The target is a cytidine and deoxycytidylate deaminase domain containing protein.

Target sequence: MCQQHISAFVYDKRGRLLSSGQNSYIKTHPLQARIAAEVGEPHKVFLHAEVAALVKCDWDKAHRILVTRYNKQGKPLLAKPCKVCHQIIGMTNIKIVEHT

Starting antibody Fv (heavy and light chains numbered sequentially, their residues prefixed H: and L:): VH: QVQLVQSGAEVKKPGSSVKVSCKASGYTFTYNNIHWVRQAPGQGLEWIGYIFPYNGRAEYNQKFKDKATITADESTNTAYMELSSLRSEDTAVYYCARRSNGFNYWGQGTLVTVSS VL: DIQMTQSPSTLSASVGDRVTITCSASSSLQLLHWYQQKPGKAPKLLIYTIDNLYSGVPARFSGSGSGTEFTLTISSLQPDDFATYYCHQDQHLPWTFGQGTKVEVK

All structures and binding effects were predicted by computer, not measured.

## Round 1

Model output for H:p.Tyr50Arg, in CDR-H2: impaired binding. Neither this variant nor the starting design settled into a reliable pose, so contacts could not explain the result. The start remained the working design.

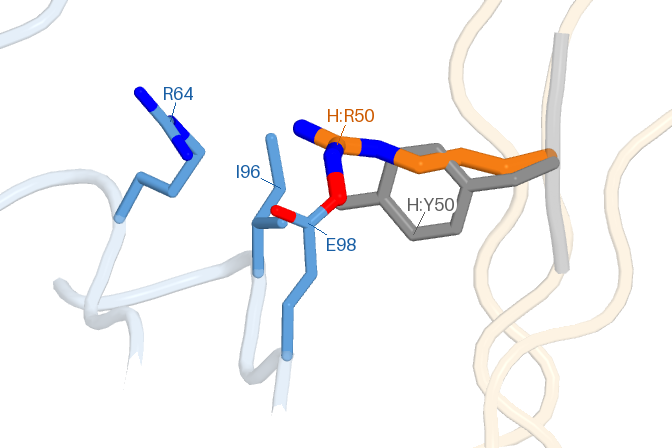
H:p.Tyr50Arg near target Arg64, Ile96 and Glu98, with the old binder overlaid on the new pose (old side chain gray, new orange, target blue). Dashes in these pictures mark polar contacts in a single prediction; the text follows the consensus of the predictions, so the two can differ.

## Round 2

Introducing H:p.Arg57Tyr into CDR-H2 decreased predicted affinity. A positive charge gave way to an aromatic ring, but the pose remained too uncertain to suggest a cause. The change was dropped.

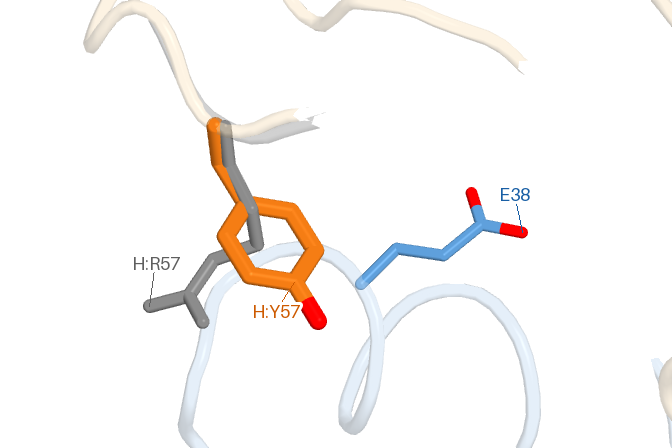
H:p.Arg57Tyr near target Glu38, with the old binder overlaid on the new pose.

## Round 3

Modeled next was H:p.Ser100Thr, in CDR-H3, which appeared to impair binding. Threonine added a methyl group, though again no trustworthy pose showed why that mattered. Serine stayed.

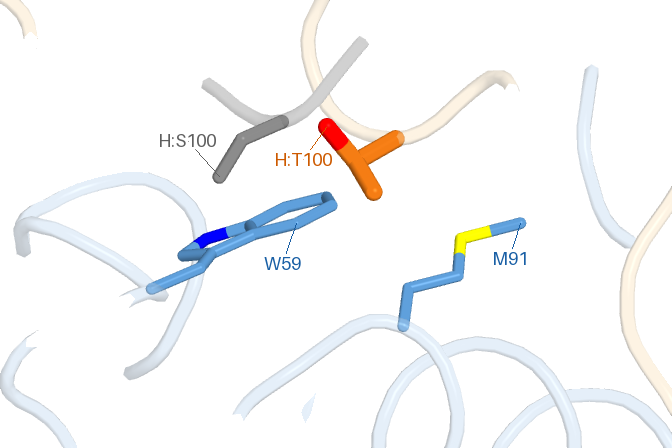
H:p.Ser100Thr near target Trp59 and Met91.

## Round 4

The L:p.Tyr54Lys variant, in CDR-L2, showed better predicted binding. A defined pose emerged, with the lysine forming a salt bridge to Asp60 in a target loop. Pairing with this acid plausibly helped anchor the antibody, and the variant became the working design.

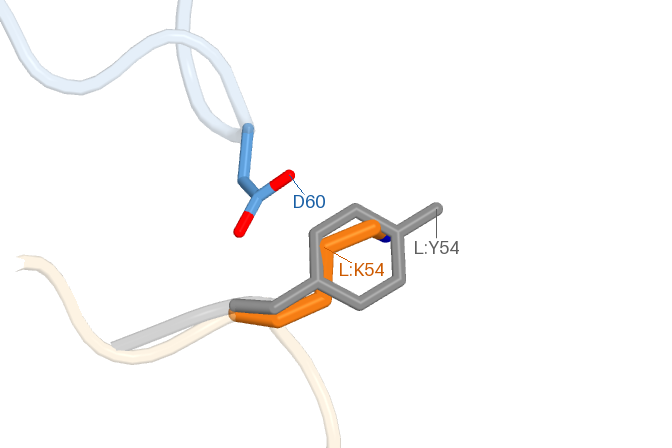
L:p.Tyr54Lys near target Asp60, with the old binder overlaid on the new pose.

## Round 5

Model output for H:p.Arg98Asp, in CDR-H3: impaired binding. Arginine had hydrogen-bonded to the backbone of target Gly90, and with aspartate the pose became uncertain. A short, negative side chain probably could not take over that role. Arginine was retained.

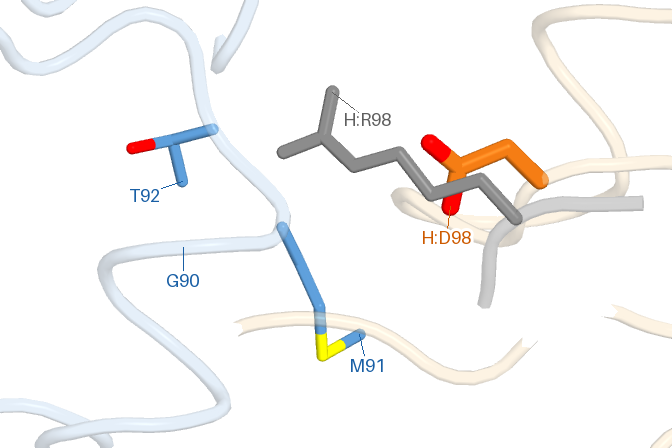
H:p.Arg98Asp near target Gly90, Met91 and Thr92.

## Round 6

Introducing H:p.Arg99Glu and H:p.Ser100Gly in CDR-H3, with L:p.Ser55Gly in CDR-L2, increased predicted affinity. H:Arg99 had paired with target Glu38 and rested on Met91, whereas H:Glu99 formed a salt bridge with target Arg34. H:Gly100 gave up serine's hydrogen bond to the target's Met91 backbone and only grazed Trp59. L:Gly55 bonded through its backbone to target Asp58, where serine had made no lasting contact.

Elsewhere, H:Tyr31 engaged target Gln87 and Gly90, and H:Asn32 met target Met91, while H:Glu59 and L:Leu93 let go of target Arg34. The interface seemed to have resettled, with no single change identifiable as the cause. All three were carried forward.

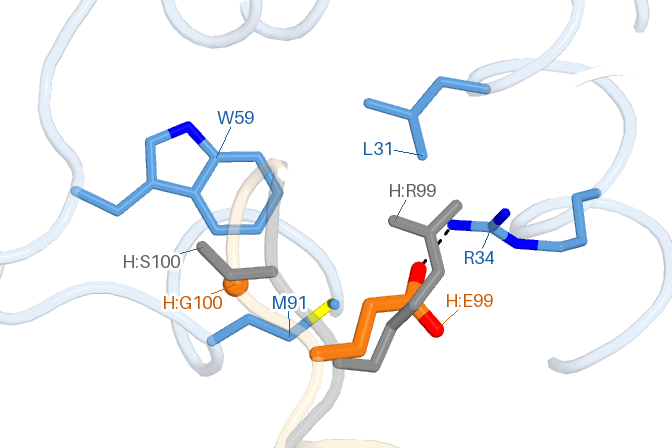
H:p.Arg99Glu and H:p.Ser100Gly near target Leu31, Arg34, Trp59 and Met91, with the old binder overlaid on the new pose.

## Round 7

The model of H:p.Phe52Ile, in CDR-H2, suggested enhanced binding. Phenylalanine had lain against target Glu38 and Gln87. Isoleucine touched only Glu38, and H:Tyr54 gained a hydrogen bond to that residue's backbone. The smaller side chain may have let the loop sit closer to the target helix. It was kept.

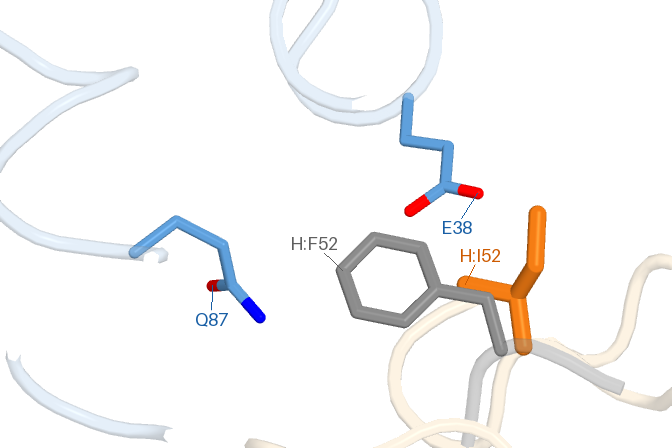
H:p.Phe52Ile near target Glu38 and Gln87.

## Round 8

The variant combining H:p.Asn32Tyr (CDR-H1), H:p.Gly100Leu (CDR-H3) and L:p.Thr49Ala (CDR-L2) showed far poorer predicted binding. H:Asn32 and L:Thr49 had hydrogen-bonded to the target backbone at Met91 and Val55, respectively, and H:Gly100 had brushed target Trp59. No reliable pose survived. Added bulk, lost hydrogen bonds or both could have been responsible, and the set was discarded.

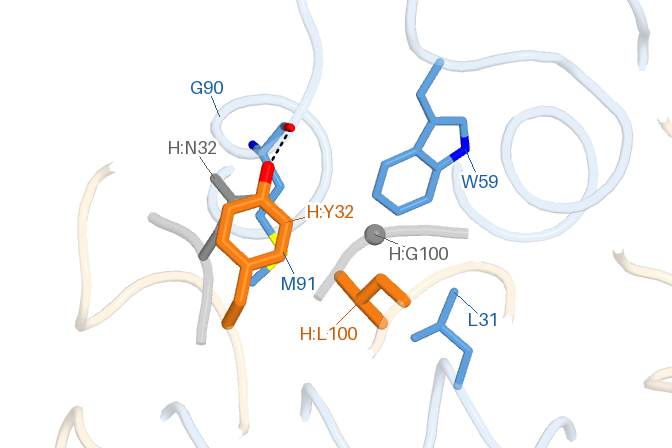
H:p.Asn32Tyr and H:p.Gly100Leu near target Leu31, Trp59, Gly90 and Met91.

## Round 9

Model output for H:p.Asn101Asp with H:p.Tyr105Ser, both in CDR-H3: severely impaired binding. Asparagine had bonded to the target's Val55 backbone and leaned on Trp59, while tyrosine had both covered and hydrogen-bonded to target Asp60. The variant had no dependable pose. Aspartate brought negative charge toward an acidic loop and serine shortened the reach, so either might have hurt. Neither was kept.

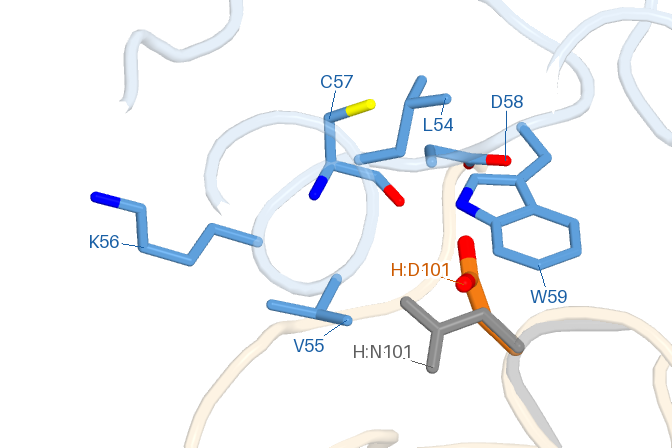
H:p.Asn101Asp near target Leu54 through Trp59, with the variant overlaid on the earlier pose.

## Round 10

Introducing L:p.Trp95Tyr into CDR-L3 left predicted affinity about the same. Packing against target Arg34 gave way to a hydrogen bond with it. H:Tyr31 gained contacts with target His86, Gln87 and Met91, and H:Glu99 no longer sat close to the like charge of target Glu38, but H:Tyr54 lost its bond to the Glu38 backbone. These shifts apparently balanced, and the working design stood.

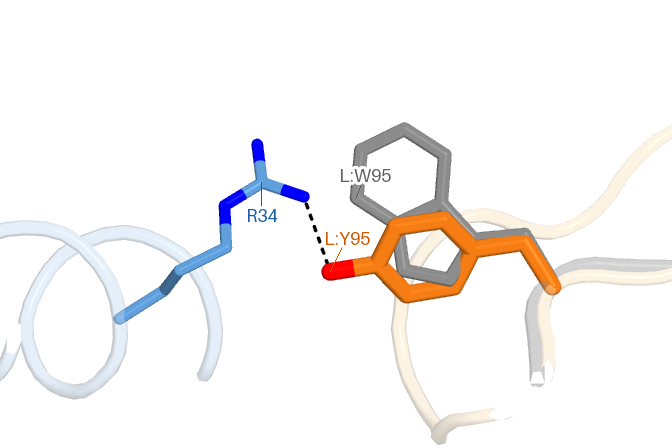
L:p.Trp95Tyr near target Arg34.

## Round 11

Modeled together, H:p.Tyr31Asn (CDR-H1) and L:p.Tyr48Phe (framework) appeared to enhance binding. H:Asn31 stayed against target Gly90 and bonded to its backbone, replacing the earlier bond to Gln87. Without a hydroxyl, L:Phe48 lost hydrogen bonds to the target's Cys57 and Asp58 backbone, but extended its packing from those residues to Lys56.

H:Asn101 now bonded to the target's Cys57 backbone, and H:Arg98 formed a salt bridge with target Asp60. A closer fit around this loop may explain the gain, though the two changes were not separated. Both entered the working design.

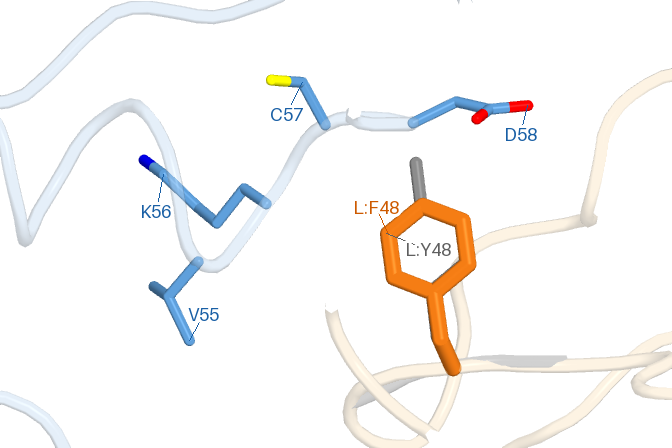
L:p.Tyr48Phe near target Val55, Lys56, Cys57 and Asp58.

## Round 12

The H:p.Asn104Leu variant, in CDR-H3, showed poorer predicted binding. Leucine could rest against target Asp60 but could not replace asparagine's hydrogen bond to it. The H:Arg98 salt bridge also disappeared, although H:Asn101 gained packing on target Val55. The carboxylate seemed to prefer polar partners, and asparagine stayed.

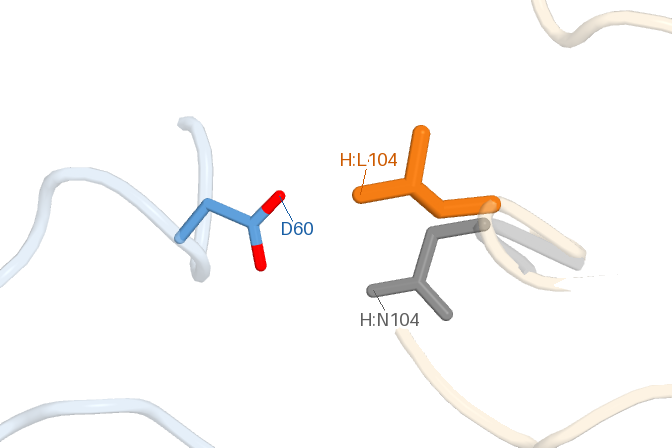
H:p.Asn104Leu near target Asp60.

## Round 13

Model output for H:p.Asn55Tyr (CDR-H2), L:p.Asn52Met (CDR-L2), and L:p.Asp90Val with L:p.Trp95Tyr (CDR-L3): improved binding. H:Tyr55 reached hydrophobic target Val39, where asparagine had only skimmed Glu38. L:Met52 lay against target Lys56, as asparagine had. L:Val90 turned a glancing contact with target Arg34 into a hydrogen bond from its own backbone, and L:Tyr95 added a hydrogen bond to that arginine while preserving the packing.

H:Arg57 replaced H:Tyr54 at the target's Glu38 backbone, and H:Asn101 bonded to the Trp59 backbone. H:Glu99 left both target Met91 and the repulsive Glu38. Since L:p.Trp95Tyr alone had been neutral in round 10, the gain probably involved the other changes. All four were adopted.

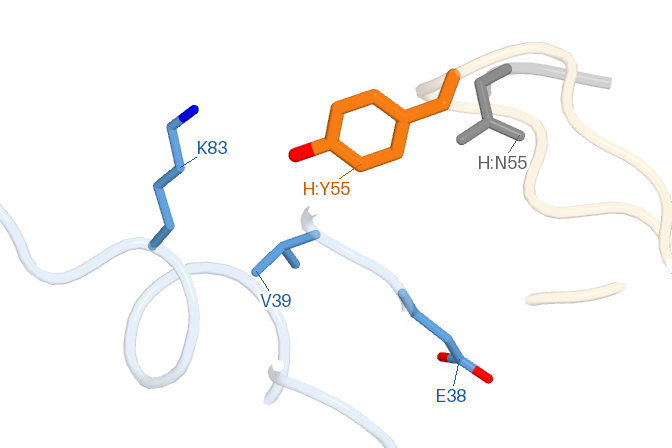
H:p.Asn55Tyr near target Glu38, Val39 and Lys83.

## Round 14

Introducing H:p.Asn32Phe (CDR-H1) and H:p.Tyr50Val (CDR-H2) greatly decreased predicted affinity. Phenylalanine still touched target Met91 but could not bond to its backbone. Valine lost both the hydrogen bond and the packing that tyrosine had made with target Glu38.

H:Asn31 gained a bond to target Gln87, but H:Arg57 lost its bond to target Glu38, and the H:Arg98 salt bridge and H:Tyr105 packing at target Asp60 vanished. Removing polar anchors may have loosened the wider interface. The pair was rejected.

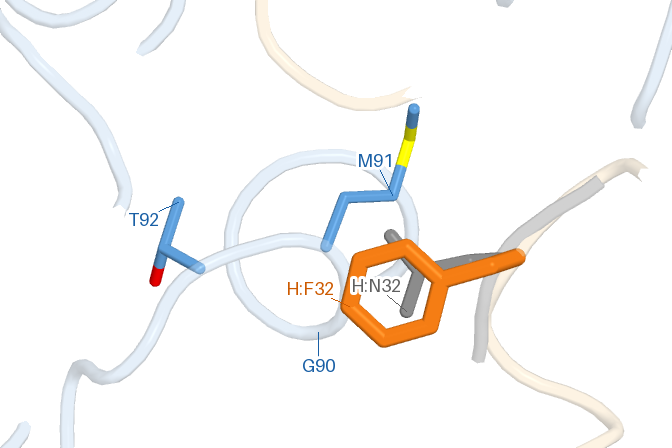
H:p.Asn32Phe near target Gly90, Met91 and Thr92.

## Round 15

As modeled, H:p.Tyr105Arg, in CDR-H3, appeared to leave binding essentially unaffected. A salt bridge to target Asp60 replaced tyrosine's hydrogen bond and packing. With positive partners already nearby, another perhaps only offset the lost ring contact. Tyrosine was retained.

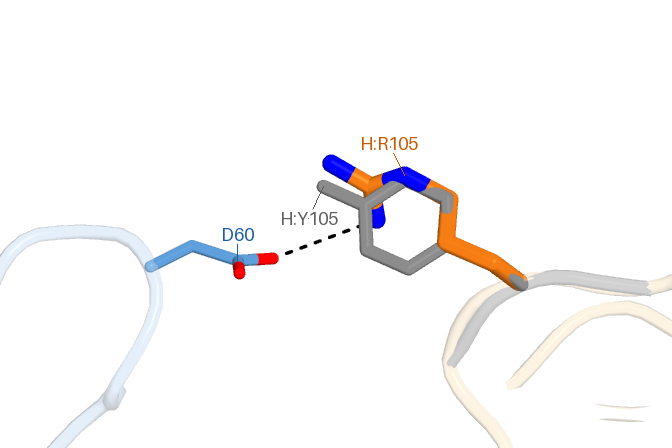
H:p.Tyr105Arg near target Asp60.

## The final design

The round 13 design was the best overall, with a confidently modeled interface and far better predicted binding than the start.

Final sequence: VH: QVQLVQSGAEVKKPGSSVKVSCKASGYTFTNNNIHWVRQAPGQGLEWIGYIIPYYGRAEYNQKFKDKATITADESTNTAYMELSSLRSEDTAVYYCAREGNGFNYWGQGTLVTVSS VL: DIQMTQSPSTLSASVGDRVTITCSASSSLQLLHWYQQKPGKAPKLLIFTIDMLKGGVPARFSGSGSGTEFTLTISSLQPDDFATYYCHQVQHLPYTFGQGTKVEVK

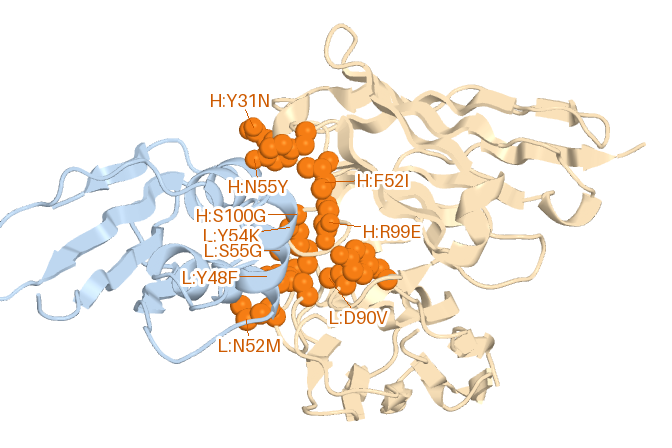
The final complex, with the target pale blue, the binder pale orange and side chains differing from the start as orange spheres.

The predictions favored positive and polar partners for the target's acidic loop at Asp58 and Asp60: L:Lys54, H:Arg98, H:Asn104 and H:Tyr105, though arginine did about as well at the last position. H:Asn101 bonded to that loop's backbone, while L:Phe48 and L:Met52 supplied nonpolar packing along target Lys56 to Asp58.

On the helix bearing target Arg34, Glu38 and Val39, the favored design offered the arginine an acid (H:Glu99) and an aromatic ring (L:Tyr95). Glu38 received hydrogen bonds from H:Asn33, H:Tyr50 and H:Arg57, with compact H:Ile52 alongside, and H:Tyr55 covered Val39. H:Asn31 and H:Asn32 bonded to the target backbone at Gly90 and Met91, and L:Gln30, L:Leu31 and L:Gln91 rested on target Pro30.

The predictions disfavored aspartate at H:98, leucine at H:104, and replacing H:Tyr50 or H:Arg57. Residues larger than serine at H:100 also fared badly, as did aromatics at H:32 and aspartate at H:101, although the last two were tried only alongside other changes.